# Side-chain variants of a minibinder against RNA 2',3'-cyclic phosphodiesterase

The target is RNA 2',3'-cyclic phosphodiesterase from unclassified Caldilineaceae.

Target sequence: MRTFVAIEIPRDVKKQLRAQQDRLRELPALRERPSVLRWTNPDNLHLTLRFLGETETSRRNHLQNGLANIAARHAPFTLALSHLGCFRSWSNLRVLWVGIRSESAALQGLQADVESLARRVGFAPERNSFSPHITLARTVRNAQRPALRATSQQLRRLAEEDLFQTGADWNVGELHFIRSVLGRGGAQYAYLATCALTDKA

Starting binder sequence: MTKEQVKSLSEDVADLYHDYLEPDGNVKKVKVEADKKGENFKVIIIYKDGTKEEEPKTLDELMDLLDFLKEQFQ

Computed backbone of the complex, before any changes:
């Protein structure tokens, strides 16, 4: 089974992100060629800490126990949405996301412990640096290059002009171990474990 | 990259790509073959009717494909 570790986004923040997805769909390039992006289902909006990939049943219990122990060592903390961004770049658009701002190193510390657990259980080290974000949309595999360029130029303008305003923040009190199954309509999630952050602030 | 890292990358791409394509119901198998230096790759899609597609990839292109595939599951 394929799994990842994530932080959930509260319903009110998801509603704001859904409204922003709807607003972005009204950009001229996307009104002309809407199929160049596949938009994340608002119910699936989340902050990934670690993609684990293929996860054997023997590793599942070690991960669940390890995540519970990690969560017990971390106090709840606040995150905020920041700015619109992308991977890899505006000239090679693959993922459209909104960034995460934190007043402290709490998020990075939690993610580092999750990465260390994954490596102890036997997963290969994650090759990309942790770049906290919430994915809003992904490019479609066979999207036309001119339409992608036009879309990326309009999105870049919003990102650079700070016209994509966010102010939503929330308290993070849990982390989740999630099974992902890819179907015709995108990923479907089953929650394998939810671990409360219970250390003292 | 070591030979072990090249093998792991190739297997990860093959497995994820298979699952990404499998909902369409016509893919039998995906294979990834590396050259001896681990610099150039061949992604082979084998369909249930026995036909094949081959996609040459540089290492950077294969890693881009891996990142794209990971995004589909999360």
């Amino acid at each position: 089974m394929r799994t990842f570790v994530a932080i959930e986004i509260p319903r009110d923040v998801k509603k704001q992100l859904r409204a922003q997805q709807d607003r972005l769909r009204e950009l001229p390039a996307l009104r002309e060629r809407p199929s160049v992006l596949r938009w994340t289902n608002p119910d699936n909006l989340h902050l990934t800490l670690r993609f684990l990939g293929e996860t054997e049943t023997s590793r599942r219990n070690h991960l669940q126990n390890g995540l519970a122990n990690i969560a017990a060592r971390h106090a709840p903390f606040t995150l905020a949405l920041s700015h619109l961004g992308c991977f890899r770049s505006w000239s090679n658009l693959r993922v459209l996301w909104v960034g995460i701002r934190s007043e402290s190193a709490a998020l990075q510390g939690l993610q580092a412990d999750v990465e260390s657990l994954a490596r102890r259980v036997g997963f290969a080290p994650e090759r990309n640096s942790f770049s906290p974000h919430i994915t809003l949309a992904r490019t479609v595999r066979n999207a036309q290059r001119p339409a992608l360029r036009a879309t990326s130029q309009q999105l870049r303008r919003l990102a650079e002009e700070d016209l994509f305003q966010t102010g939503a923040d929330w308290n993070v009190g849990e982390l989740h171990f999630i099974r992902s199954v890819l179907g015709r309509g995108g990923a479907q999630y089953a929650y394998l474990a939810t671990c409360a952050l219970t250390d003292k602030a | 990259m070591t030979k072990e890292q090249v093998k792991s990358l190739s297997e990860d791409v093959a497995d994820l790509y298979h699952d990404y394509l499998e909902p369409d119901g016509n893919v039998k198998k995906v294979k990834v073959e590396a050259d001896k230096k681990g610099e150039n790759f061949k992604v082979i899609i084998i369909y249930k009717d026995g036909t094949k597609e081959e996609e040459p990839k540089t290492l950077d292109e294969l890693m881009d494909l891996l990142d794209f595939l990971k995004e589909q599951f999360q």

Every structure and every effect described here comes from computational prediction rather than measurement.

## D to S at position 64

Mutating D to S at position 64, in the binder's second helix, is predicted to impair binding. D64 forms a salt bridge with target R88, whereas serine offers that arginine only a hydrogen bond. The lost charge pairing probably matters in this pose. The starting design remains the template, the best design so far on which each step builds.

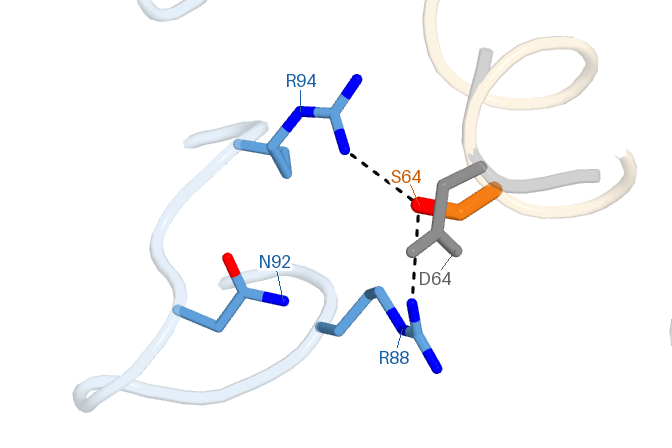
D to S at position 64, with the old side chain in gray, the new one in orange and target R88, N92 and R94 in blue. Each close-up shows one of several predicted models, with close polar atoms joined by dashes; only those that persist from model to model count as bonds in the text.

## D to T at position 15

In the first helix, D to T at position 15 is predicted to be neutral. A backbone hydrogen bond to target R2 gives way to a marginal contact, suggesting that little depends on this link. The template keeps D15.

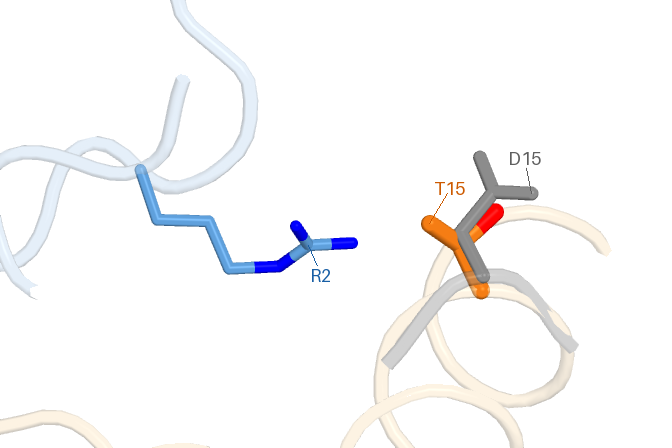
D to T at position 15, beside target R2.

## Y to L at position 17

With Y to L at position 17, the modelled interaction gets weaker. The tyrosine, in the first helix, hydrogen-bonds to target R141; leucine has no polar side-chain group and finds no lasting partner. Binder P23 also loses target G183 and R184, and binder F73 leaves target F51. Y17 is retained.

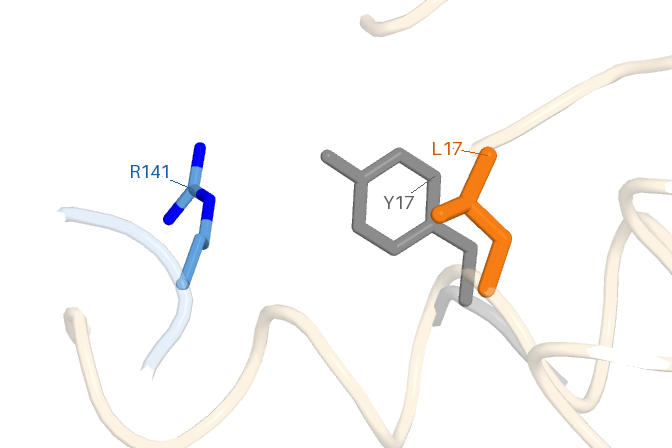
Y to L at position 17, with target R141.

## D to N at position 12

Changing D to N at position 12 gives a better predicted binder. The aspartate has no stable target contact, but asparagine reaches from the first helix to hydrogen-bond with the backbone of target L52 and E54 and rest against G53. Removing a negative charge plausibly eases the approach to this strand and its acidic E54.

The binder also repositions. Its M1 meets target P125 and its E4 engages target R59 and G122, while its Y20 and P23 give up contacts with target L182, G183 and R184. This variant becomes the template.

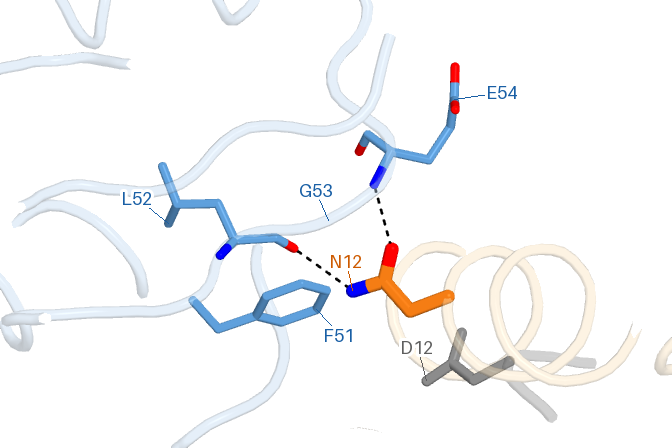
D to N at position 12, alongside target F51, L52, G53 and E54.

## S to D at position 8

The mutation S to D at position 8 is predicted to be deleterious. Serine, in the first helix, grazes target R59, G122, F123 and A124, whereas aspartate holds no steady contact. The pose changes, detaching binder M1 and E4 and returning binder Y20 and P23 to target L182 and G183. A carboxylate may be hard to accommodate against this loop. The template is unchanged.

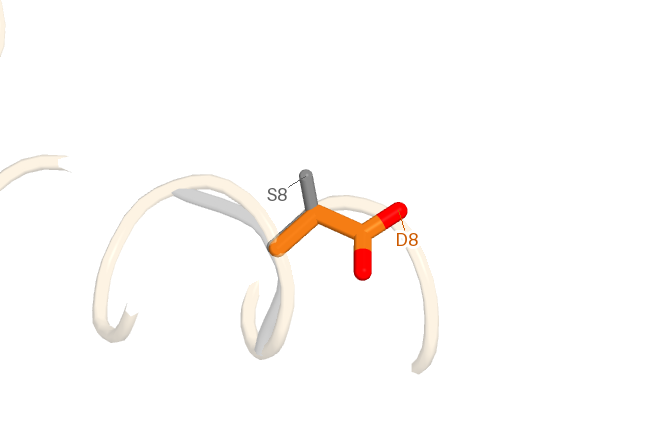
S to D at position 8, with the old binder overlaid on the new pose and no target residue near enough to draw.

## D to H at position 67

D to H at position 67, in the second helix, yields a far poorer predicted binder. Both residues hydrogen-bond to target N128, and histidine even removes a close approach of like charges with target E126. Elsewhere, binder Q5 loses a hydrogen bond to the backbone of target R119, and binder Q74 gains contact with target T48. These changes do not explain so large an effect. D67 stays.

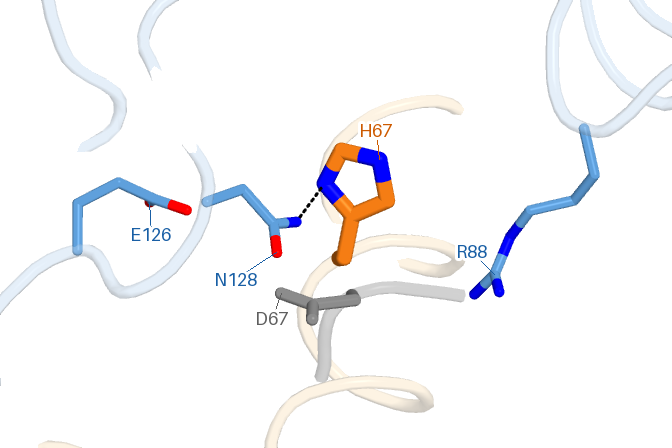
D to H at position 67, with target R88, E126 and N128.

## M to A at position 1

The modelled interaction weakens with M to A at position 1. The binder's terminal methionine lies against target A124 and P125, contacts that alanine does not keep. The binder moves, and its E4 and Q5 lose their links to target R59, G122 and R119. The long nonpolar side chain appears to help secure this end of the binder, and it remains in the template.

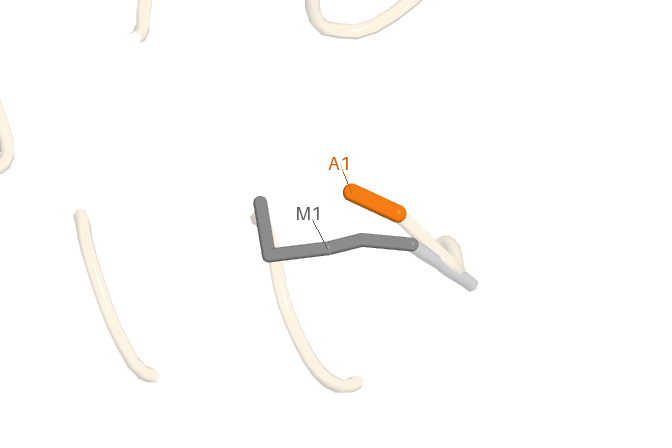
M to A at position 1, with the old binder superimposed on the new pose and no target residue within drawing range.

## L to Y at position 66

L to Y at position 66 is predicted to improve binding. Leucine makes no persistent contact from the second helix, while tyrosine reaches target F51. The larger ring probably covers more of this aromatic surface, and no other contact is gained or lost. Y66 joins N12 in the template.

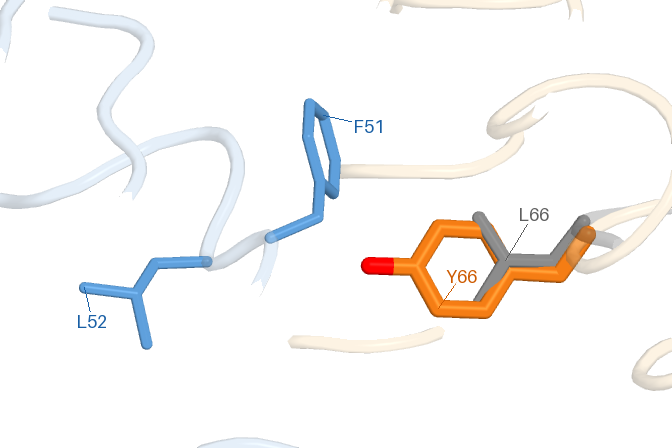
L to Y at position 66, near target F51 and L52.

## M to Y at position 63

With M to Y at position 63, also in the second helix, the modelled interaction gets stronger. Tyrosine preserves the methionine's packing against target R127 and adds a hydrogen bond to the backbone of target P125. Binder D60 gains a salt bridge with R127 as well. A ring tipped with a hydroxyl seems well suited to this loop, and Y63 is carried forward.

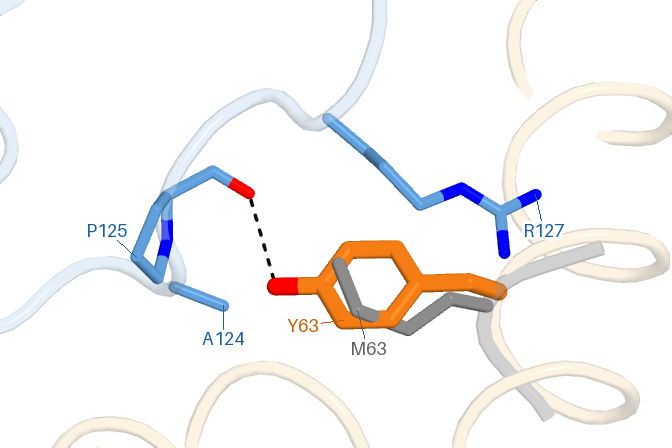
M to Y at position 63, with target A124, P125 and R127.

## S to F at position 8

S to F at position 8 is predicted to be strongly deleterious. Phenylalanine packs against target A124, which serine only brushes, but the binder shifts: its M1 leaves target A124 and P125, and its E4 no longer lies against target R59. The ring may be too bulky for the template's pose. Serine is kept.

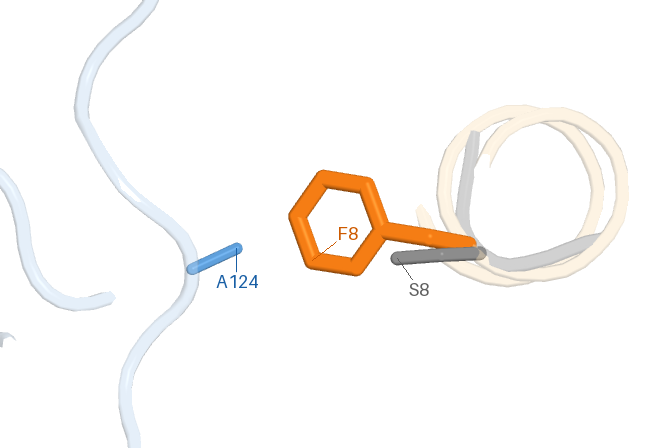
S to F at position 8, near target A124, with the old binder laid over the new pose.

## E to D at position 4

Mutating E to D at position 4 leaves predicted binding about the same. Glutamate, early in the first helix, forms a salt bridge with target R59 and contacts G122; the shorter aspartate scarcely reaches either. A new contact between binder Q5 and target P125 may compensate, or the bridge may contribute little. The template keeps E4.

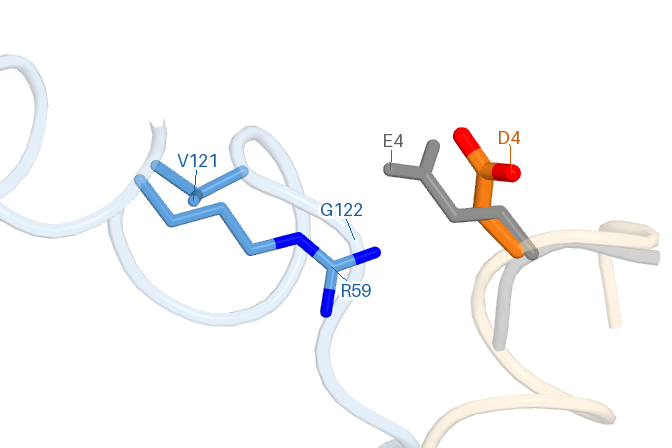
E to D at position 4, with target R59, V121 and G122.

## Q to Y at position 72

Late in the second helix, Q to Y at position 72 is predicted to be neutral. Backbone hydrogen bonds to target R38 and R138 persist with either side chain. Tyrosine adds packing against target R38 and R141 without evident benefit, and it is not adopted.

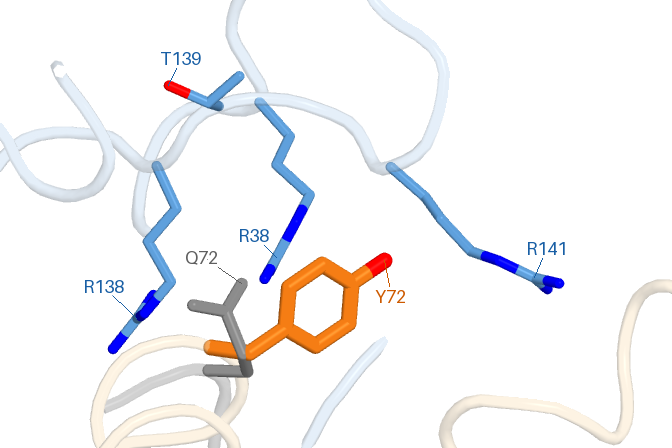
Q to Y at position 72, among target R38, R138, T139 and R141.

## L to Y at position 16

L to Y at position 16 makes the modelled interaction much weaker. Both side chains contact target R2 and F51 from the first helix, but with tyrosine the pose changes. Binder M1 and E4 lose packing, while binder Y17, Y20 and P23 regain contacts of the starting design. The larger residue probably fits only by displacing the helix. L16 is retained.

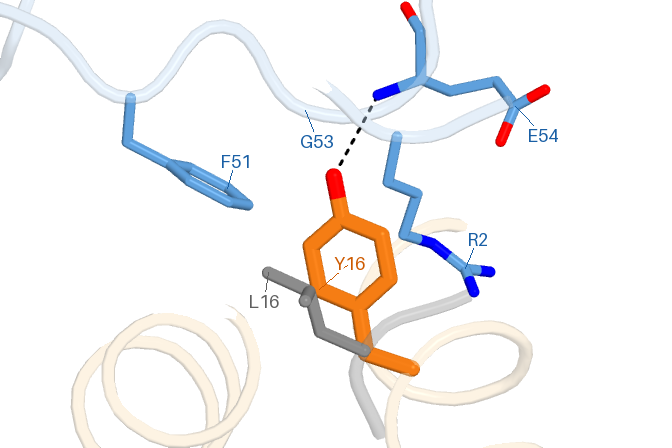
L to Y at position 16, with target R2, F51, G53 and E54.

## K to R at position 70

K to R at position 70 produces a comparable predicted binder. Either residue lies against target F51 and forms a salt bridge with target E126, so a long, positively charged side chain seems sufficient at this site in the second helix. The template keeps lysine.

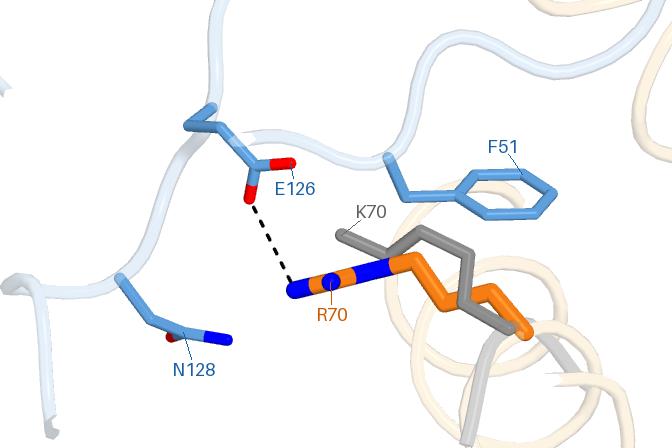
K to R at position 70, beside target F51, E126 and N128.

## N to S at position 12

The modelled interaction is essentially unchanged by N to S at position 12. Serine keeps the hydrogen bond to the backbone of target E54 but loses L52 and G53. Meanwhile, binder Q5, K7 and S8 gain contacts with target P125, E56 and F123, respectively. This fits a preference for a small, uncharged polar residue rather than for the amide itself. N12 stays.

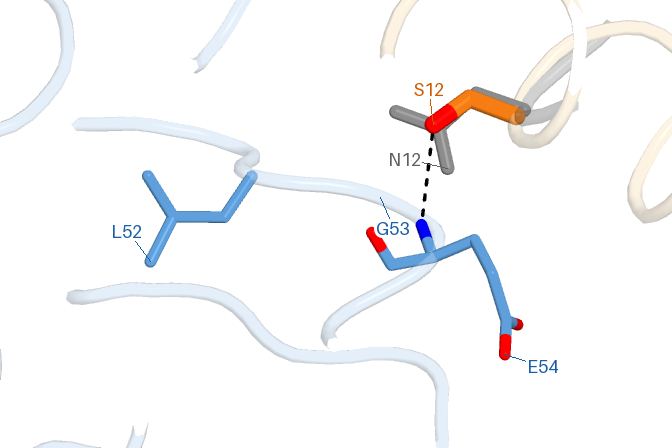
N to S at position 12, alongside target L52, G53 and E54.

## D to A at position 64

D to A at position 64 is predicted to be neutral. In the current template, aspartate pairs with target R127; alanine gives up that salt bridge and only skims target R88. The contrast with serine in the first step may reflect the altered pose, in which D64 no longer pairs with R88 and binder D60 also engages R127. The template is unchanged.

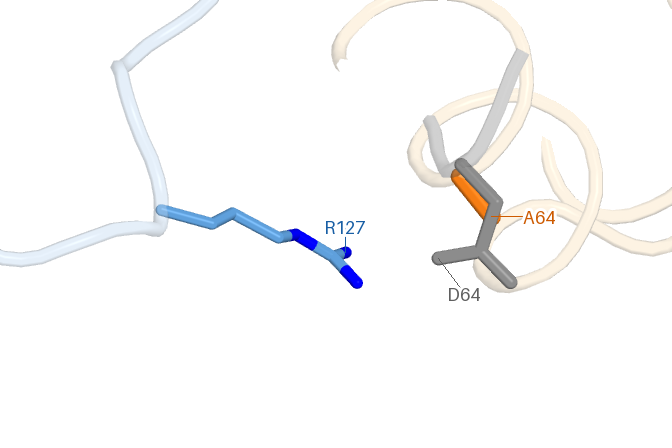
D to A at position 64, with target R127.

## S to Y at position 8

S to Y at position 8 is predicted to impair binding severely. Tyrosine packs against target F123 in place of serine's glancing contacts, which alone does not account for the loss. Together with the aspartate and phenylalanine variants, it suggests that this site suits a small, uncharged residue. The mutation is set aside.

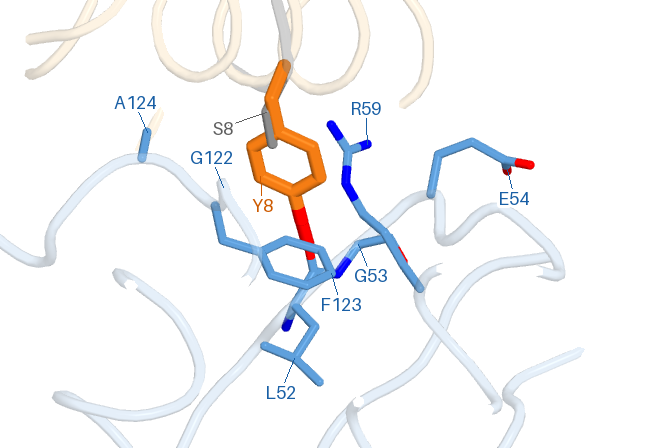
S to Y at position 8, with target residues including E54, R59, G122, F123 and A124.

## The final design and what the target favors

The best design carries D to N at position 12, M to Y at position 63 and L to Y at position 66. It is a far better predicted binder than the start, and its interface is modelled with confidence.

Final binder sequence: MTKEQVKSLSENVADLYHDYLEPDGNVKKVKVEADKKGENFKVIIIYKDGTKEEEPKTLDELYDLYDFLKEQFQ

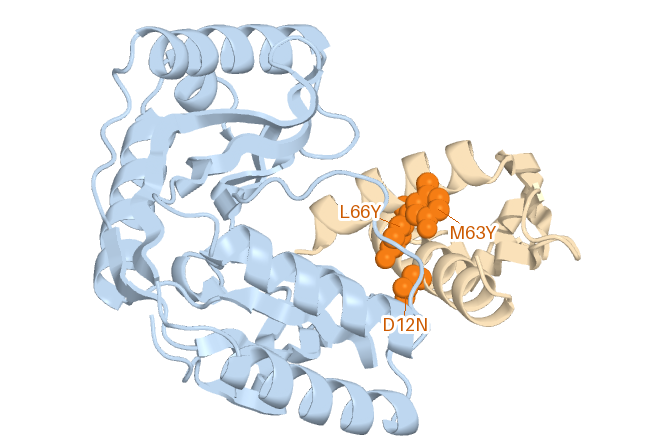
The final complex, with the target in pale blue, the binder in pale orange and the side chains that differ from the start as orange spheres.

Along the binder's first helix, the predictions favor a close fit to the target strand from F51 to E54 and the loop from G122 to P125. Position 12 is best served by an uncharged residue that hydrogen-bonds to the target backbone, either asparagine or serine. Methionine at position 1, serine at position 8 and leucine at position 16 appear to sustain that pose. The substitutions to avoid are aspartate at 8 or 12, aromatic rings at 8, tyrosine at 16 and alanine at 1. Tyrosine is preferred to leucine at 17, although that comparison comes only from the starting design.

On the second helix, the predictions favor tyrosine at position 66, against target F51, and at position 63, where it combines packing on target R127 with a hydrogen bond to the backbone of P125. Aspartate is strongly preferred to histidine at 67, while either lysine or arginine at 70 can pair with target E126. Positions 4, 15 and 72 tolerate the mutations tried, as does 64 with alanine in the final pose. Overall, the target is predicted to reward aromatic side chains at binder positions 63 and 66, with compact, uncharged ones at 8 and 12.